# Side-chain replacements in a nanobody modelled against a DUF2294 protein

## The starting design and its placement

The starting design was a 114-residue nanobody (VHH) directed at a DUF2294 domain-containing protein from Oscillatoriales, possibly represented here by a single domain. All structures and binding outcomes were computed, not measured.

Target sequence: MDMPATKLTRQQLEQIFSQRIQQLYHSRVGHQPDRVSCQLFDNKLAIVLENAISRPVQLLAENDRSNLAQQVRLNVDAALKPELVQIVEDVLGVEALDLLTDTSIETGRTGIIAVLAVAPTDRDTTFVPPVKLETVSADGDR

Starting nanobody: DVQLQESGGGLVQAGGSLRLSCAASGSIEDFHSTGWWRQAPGKEREFVARIYRSGRTRLADSVKGRFTISIDSAENTLALQMNRLKPEDTAVYYCFAYNDDSYWGQGTQVTVSS

In silico complex, binder last:
Amino acid sequence: MDMPATKLTRQQLEQIFSQRIQQLYHSRVGHQPDRVSCQLFDNKLAIVLENAISRPVQLLAENDRSNLAQQVRLNVDAALKPELVQIVEDVLGVEALDLLTDTSIETGRTGIIAVLAVAPTDRDTTFVPPVKLETVSADGDR
Amino acid sequence: DVQLQESGGGLVQAGGSLRLSCAASGSIEDFHSTGWWRQAPGKEREFVARIYRSGRTRLADSVKGRFTISIDSAENTLALQMNRLKPEDTAVYYCFAYNDDSYWGQGTQVTVSS
């Protein structure tokens, strides 16, 4: 006998990651990405952030300071990495072994690959219980 | 089918300590992660602590420095050591395990009086 578990679709995972990552960027950088896309495959998670470049970095790139813009971008990405790892682990409930990131200043996209200790399915692996609907789900599984 | 059973709950005064245990019907070290969640009366269930198969741990900010999670391989149990307890720690504490499916225990009551 077990408690009911909530399975999350890819769209639900994208919504959760979007909310968490946008909050992280807003609080730490003062700017948030417009959209977060994600896909699970094998033991990996791919995430793409749209419009992830802060205005100061964009101004540097626009004014022929591309080397400095890249240095600022690299340091910001490195500073955010531990918290991005934490978000991945919290949402998926599995350990992240590695987190690889790169950002294109020209397009404003950040790509993230998380390598996971185990291969969750894109619908079956979350440790975040359904907290918003507790009053509706009190009946338990029959 | 994995069954989880919590023990060690009870009534304790603020500032005190309790140790919760969770016994599993299978080998607890075979799970990808195990941990603890809690639910206070009238509130949603919230994360407390997690330990991965690697031994790495994660604790909620509200309990960092006060709670410790561990696995006792000899007893095949997951433990939560709770120190410097506060009245806001009062809740039903649930053991949680994951290894392809999610498994929950039935819960153990912890009550912290002022």

Residues were numbered sequentially along each chain, without an antibody numbering scheme. The binder's CDR2 faced an acidic patch, where Arg50, Arg56 and Arg58 formed salt bridges among target Glu89, Asp90 and Glu95. CDR1 lay against target Gly93 and Val118, while aromatic residues of CDR3 and the framework met the target's tail around Phe127. Each variant was built on and compared with the best design so far, called the reference.

## CDR2 along the target's Glu95 loop

The first variant, S54N/S102D, replaced a CDR2 serine that hydrogen-bonded to target Glu95 and a CDR3 serine that grazed target Thr126. It was predicted to bind more weakly. No reliable complex emerged, and the effects of the two replacements could not be separated.

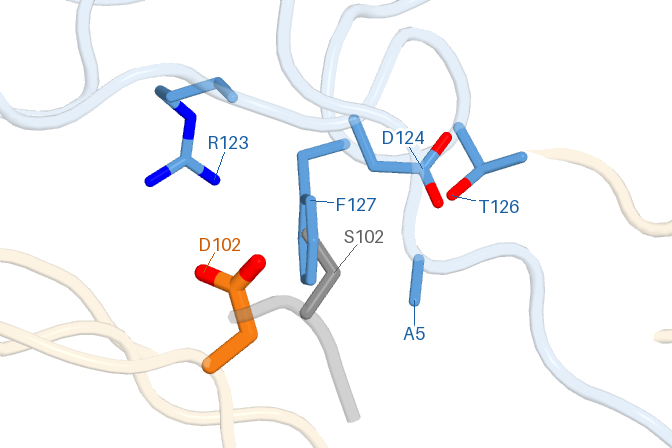
S102D near target Asp124, Thr126 and Phe127, with the old side chain gray, the new one orange and target residues blue. The close-ups each come from a single predicted structure, whose polar contacts are dashed; the text goes by what most predictions agree on, which may be fewer bonds.

Y52A removed a CDR2 ring that rested on target Glu89, Val94 and Glu95. This was computed to be unfavorable. The binder's placement became uncertain, plausibly because a methyl group could not cover the same surface.

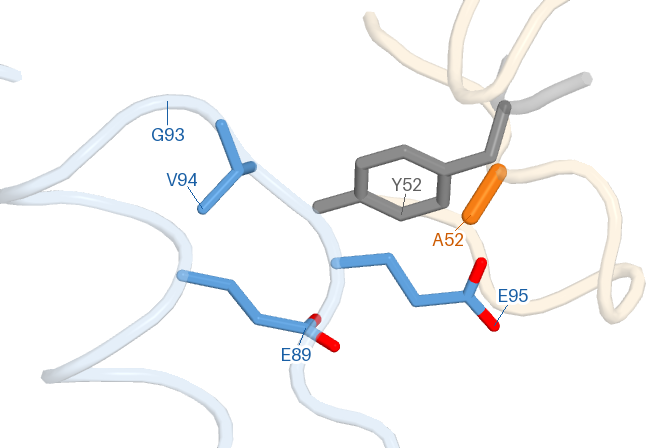
Y52A with target Glu89, Gly93, Val94 and Glu95.

S54G, on its own, deleted the hydroxyl that bonded to target Glu95. It was predicted to impair binding, and it yielded no dependable model. Loss of the hydrogen bond, or added loop flexibility, may have been responsible.

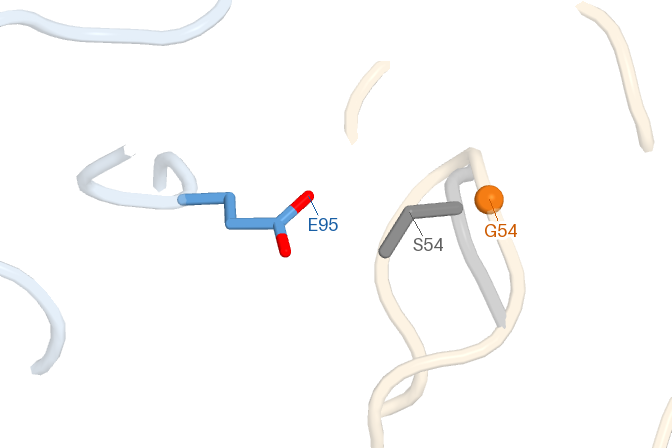
S54G beside target Glu95, with the variant overlaid on the earlier design's pose.

## The Gly93 backbone and the acidic patch

In CDR1, S33Q lengthened a residue that hydrogen-bonded to the backbone of target Gly93. The variant was predicted to bind more tightly and became the reference. Gln33 kept the bond while the binder shifted, so its longer reach may have allowed a better overall fit.

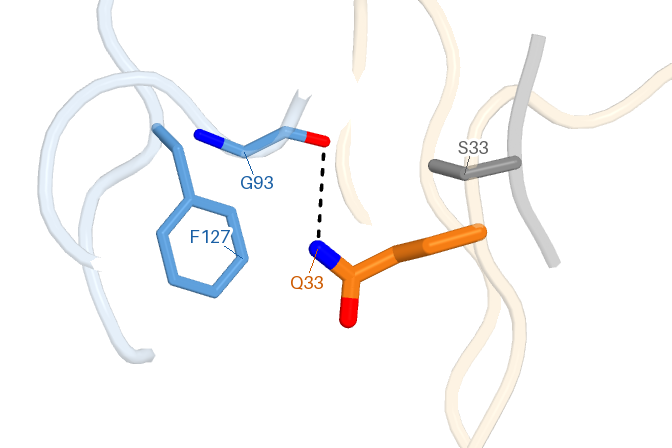
S33Q with target Gly93 and Phe127.

R50A/Y103I removed a CDR2 salt bridge to target Asp90 and replaced a CDR3 tyrosine that had no consistent target contact. The pair was computed to be strongly unfavorable. No trustworthy pose remained. Losing a positive charge opposite the acidic patch was a likely cause, although Y103I could have contributed.

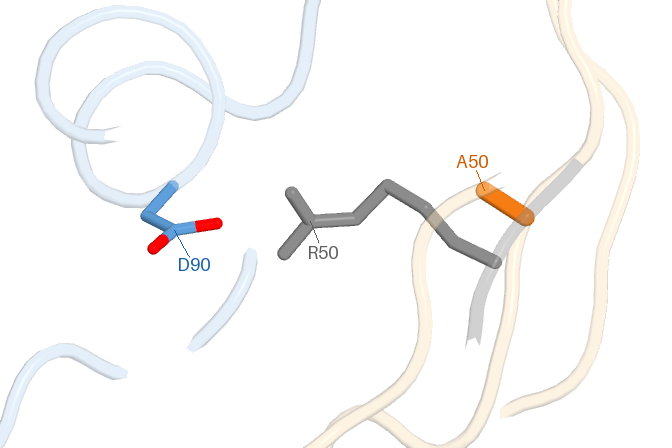
R50A opposite target Asp90.

S54G was then tested in the Gln33 reference, where Ser54 still bonded to target Glu95. Here it was predicted to be very harmful. The binder again lacked a well-defined position, consistent with a continuing need for the serine.

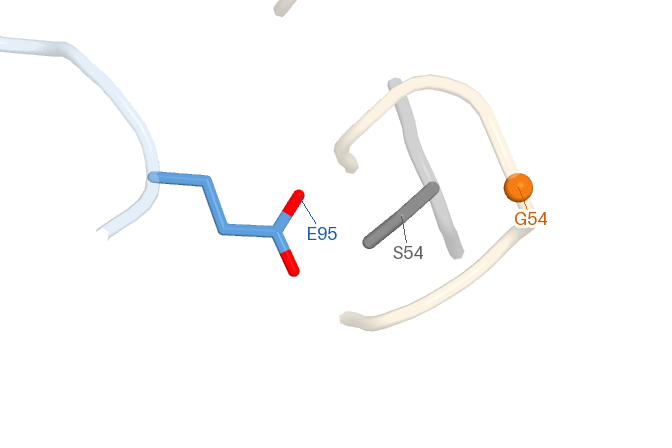
S54G with target Glu95.

R58E/F96H reversed the charge of a CDR2 arginine that lay against target Gln86 and paired with Asp90, and replaced a CDR3 ring that contacted target Phe127. Much weaker binding was predicted, and no credible complex was obtained. Glu58 would probably have been repelled by Asp90, but the more polar His96 may also have been costly.

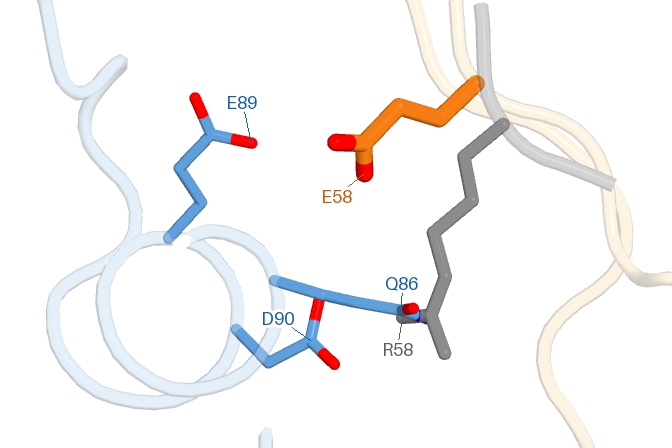
R58E with target Gln86, Glu89 and Asp90.

Q33Y/S54H put rings in place of the binder's hydrogen-bond partners for the target's Gly93 backbone and Glu95. The combination was predicted to impair binding severely. The pose was left unresolved; either bulky ring might have disrupted a closely fitted polar contact.

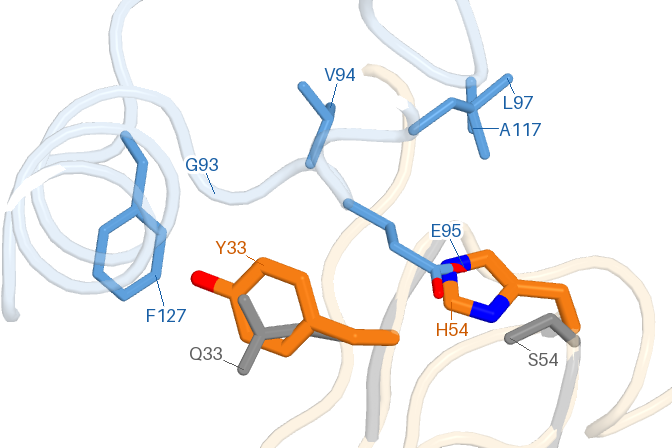
Q33Y/S54H near target Gly93, Val94 and Glu95, with the variant overlaid on the earlier design's pose.

R58K exchanged one basic residue for another at the contact with target Gln86 and Asp90. It was predicted to be harmless but offered no gain, and the reference was retained. Lys58 preserved the bridge to Asp90 without the Gln86 packing, suggesting that charge mattered more than exact shape. As the binder moved, Arg50 traded its bridge to target Asp90 for packing on Gly93, Phe96 met target Asp124, and Tyr98 bonded to the backbone of target Ala119. Binder Trp37 and Tyr52 lost contact with target Pro129 and Glu89, respectively.

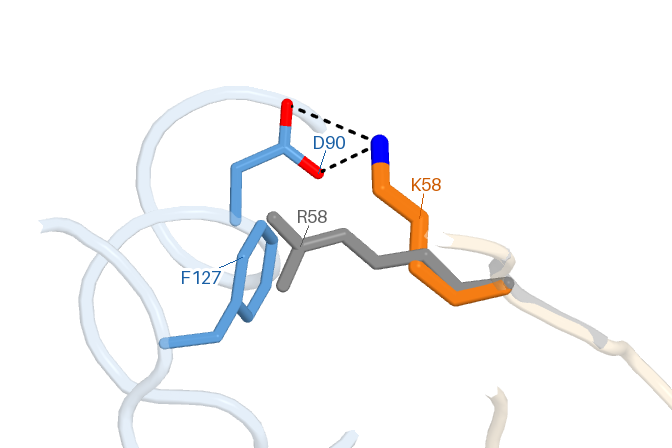
R58K with target Asp90 and Phe127, with the old binder overlaid on the new pose.

## The surface around Val94 and its polar border

H32Y enlarged a CDR1 ring that by then lay against target Val94 and Val118. It was predicted to improve binding and was carried forward. Tyr32 touched the same valines in a shifted pose, and its larger, less polar ring probably suited them better.

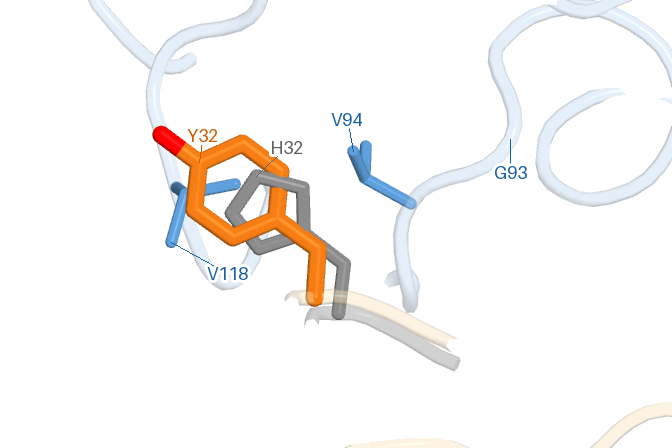
H32Y with target Gly93, Val94 and Val118.

Y52F/Y98F removed the hydroxyls from a CDR2 ring on target Glu89 and Glu95 and a CDR3 ring on target Phe127. The pair was computed to be favorable, giving a new reference. Phe52 added contact with target Val94, Phe98 added target Gly93, and binder Arg50 gained a salt bridge to Glu89. The plain rings may have settled closer with no hydroxyls to bury, though neither replacement was tested alone.

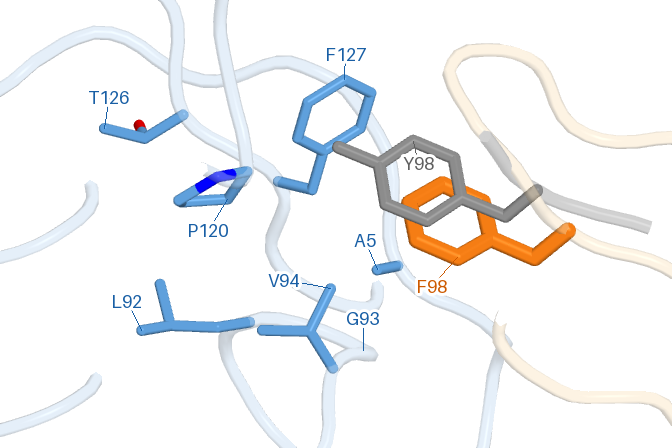
Y98F with target Ala5, Gly93, Val94 and Phe127.

S54R offered a positive charge to target Glu95 in place of the serine's hydrogen bond. This variant was predicted to bind more weakly. The binder shifted, bringing Phe52 against target Gly93, and Arg54 lay along target Glu95 and Leu97 without forming a salt bridge. Opposite charge apparently could not substitute for a short, well-placed hydroxyl.

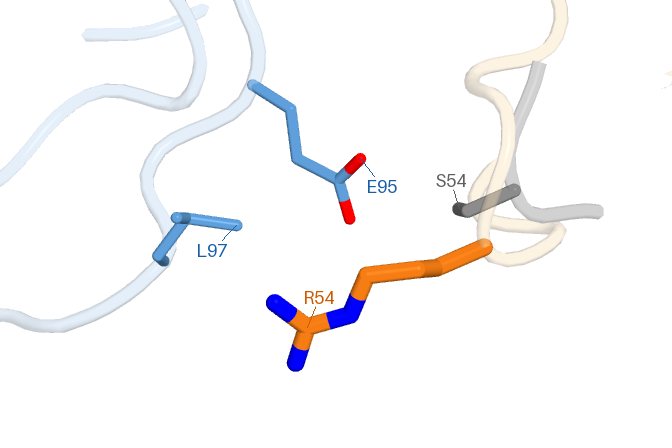
S54R with target Glu95 and Leu97.

Y32R substituted a flexible, charged side chain for the ring on target Val94 and Val118. It was predicted to be highly harmful. No convincing pose was found, in keeping with the cost of pressing a charge against nonpolar side chains.

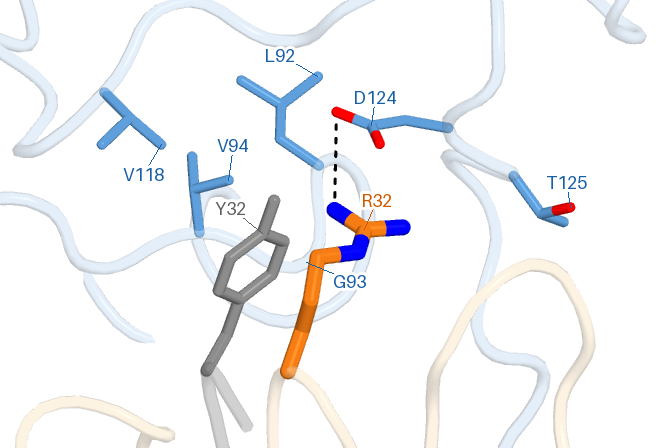
Y32R with target Val94, Val118 and Asp124.

Y32F took only the hydroxyl from that same ring on the target valines. Predicted binding was essentially unchanged, and Tyr32 was kept. Phe32 retained the contact with Val118 but not Val94, which suggested that the ring, more than its hydroxyl, was the useful feature.

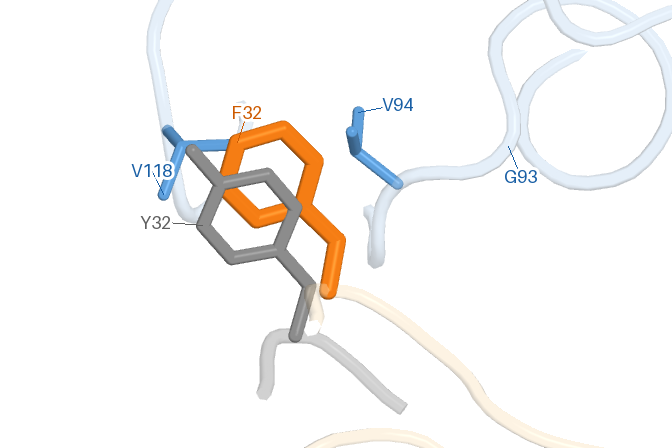
Y32F with target Gly93, Val94 and Val118.

F52R/D100Y replaced the CDR2 ring on target Glu89, Val94 and Glu95, together with a CDR3 aspartate that only brushed target Pro120. The result was computed to be highly unfavorable. The complex could not be modelled reliably. Together with Y52A, this suggested that position 52 needed a ring despite its acidic neighbors, but D100Y clouded the interpretation.

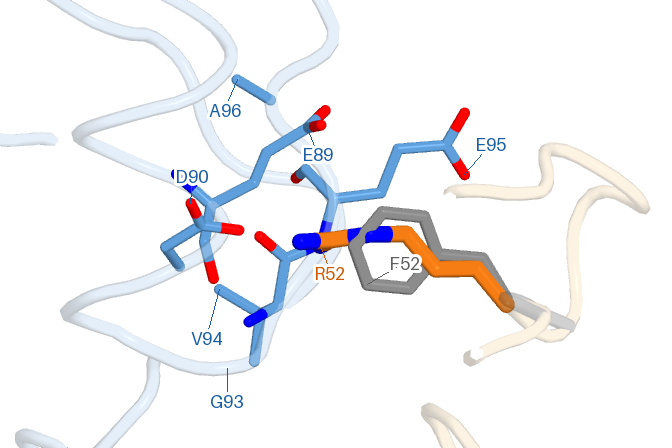
F52R near target Glu89, Val94 and Glu95, with the variant overlaid on the earlier design's pose.

R56K altered a CDR2 arginine that formed salt bridges with target Glu89 and Glu95 and also rested against the latter. It was predicted to be helpful, and this variant became the reference. In a shifted pose, Lys56 kept the Glu89 bridge and the Glu95 packing but lost the Glu95 bridge. These contacts did not explain the gain.

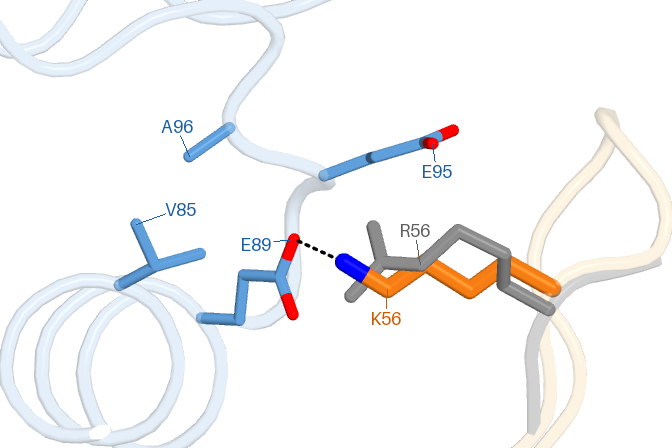
R56K with target Val85, Glu89, Glu95 and Ala96.

## CDR3 at the target's N-terminal segment and Pro120 loop

S54I/D100N replaced the serine bonded to target Glu95 and neutralized Asp100. In the current reference, that aspartate lay against target Pro120 and hydrogen-bonded to Thr6 and to both the side chain and backbone of Thr121. The variant was predicted to bind far more weakly. Ile54 scarcely reached Glu95, while Asn100 packed against Pro120 and Thr121 and kept a bond to Thr121, but lost those to Thr6 and the Thr121 backbone. Either set of lost hydrogen bonds could have accounted for the decline.

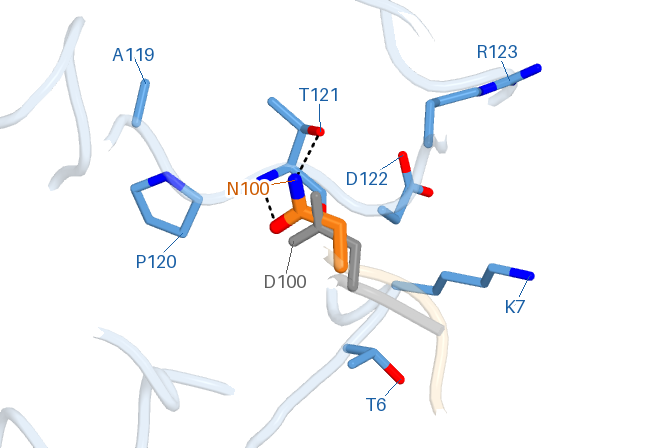
D100N with target Thr6, Lys7, Pro120 and Thr121.

F98L exchanged a CDR3 ring, now lying against target Pro4, Ala5, Thr6 and Gly93, for a smaller branched side chain. It was predicted to impair binding. The binder moved, leaving Leu98 in only marginal contact with target Val94 and Val118, while Tyr32 lost target Val94 and framework Trp104 lost target Met3. A broad ring was probably needed to span this site.

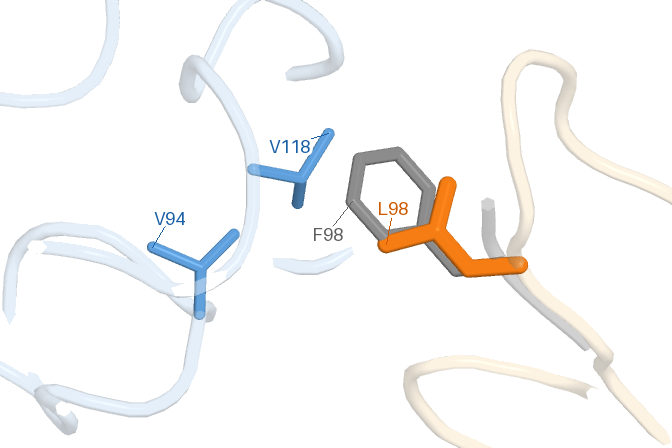
F98L with target Val94 and Val118, with the old binder overlaid on the new pose.

## The resulting interface

The best design carried H32Y/S33Q/Y52F/R56K/Y98F and was predicted to bind far more tightly than the starting nanobody.

Final nanobody: DVQLQESGGGLVQAGGSLRLSCAASGSIEDFYQTGWWRQAPGKEREFVARIFRSGKTRLADSVKGRFTISIDSAENTLALQMNRLKPEDTAVYYCFAFNDDSYWGQGTQVTVSS

In its confidently modelled interface, CDR3 and the framework engaged the target's N-terminal segment instead of the tail around Phe127. Binder Phe47 met target Met1, Trp37 and Trp104 met Met3, Phe96 met Pro4, and Asp101 formed a salt bridge with Lys7.

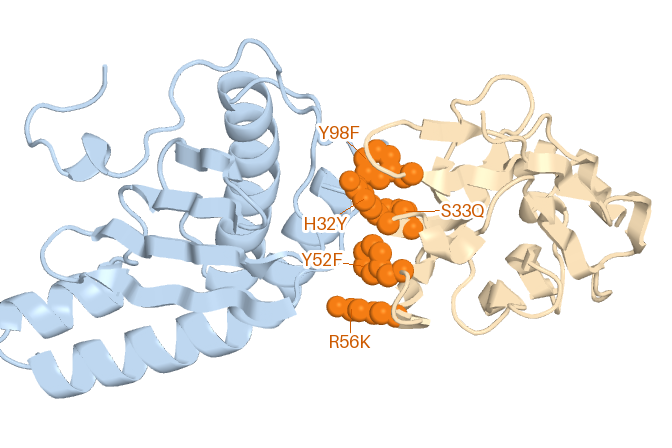
The whole final complex, with the target pale blue, the binder pale orange and side chains that differ from the start as orange spheres.

The predictions favored positive charge at binder positions 50, 56 and 58, facing target Glu89 and Asp90, with lysine preferred at 56 and tolerated at 58. They favored aromatic rings at 32 (tyrosine or phenylalanine, by target Val118), at 52 (over target Val94 and Glu95) and at 98 (between the target's N-terminal segment and Gly93). Among the polar contacts, they favored glutamine at 33 for the Gly93 backbone and serine at 54 for Glu95. Support for Arg50, Phe96 and Asp100 was less direct, since each was replaced only alongside another residue.

The changes to avoid, on these predictions, were shrinking the rings at 52 or 98, placing arginine against the target valines, stripping or reversing the positive charge opposite the acidic patch, and replacing Ser54, where every variant tried was computed to be unfavorable.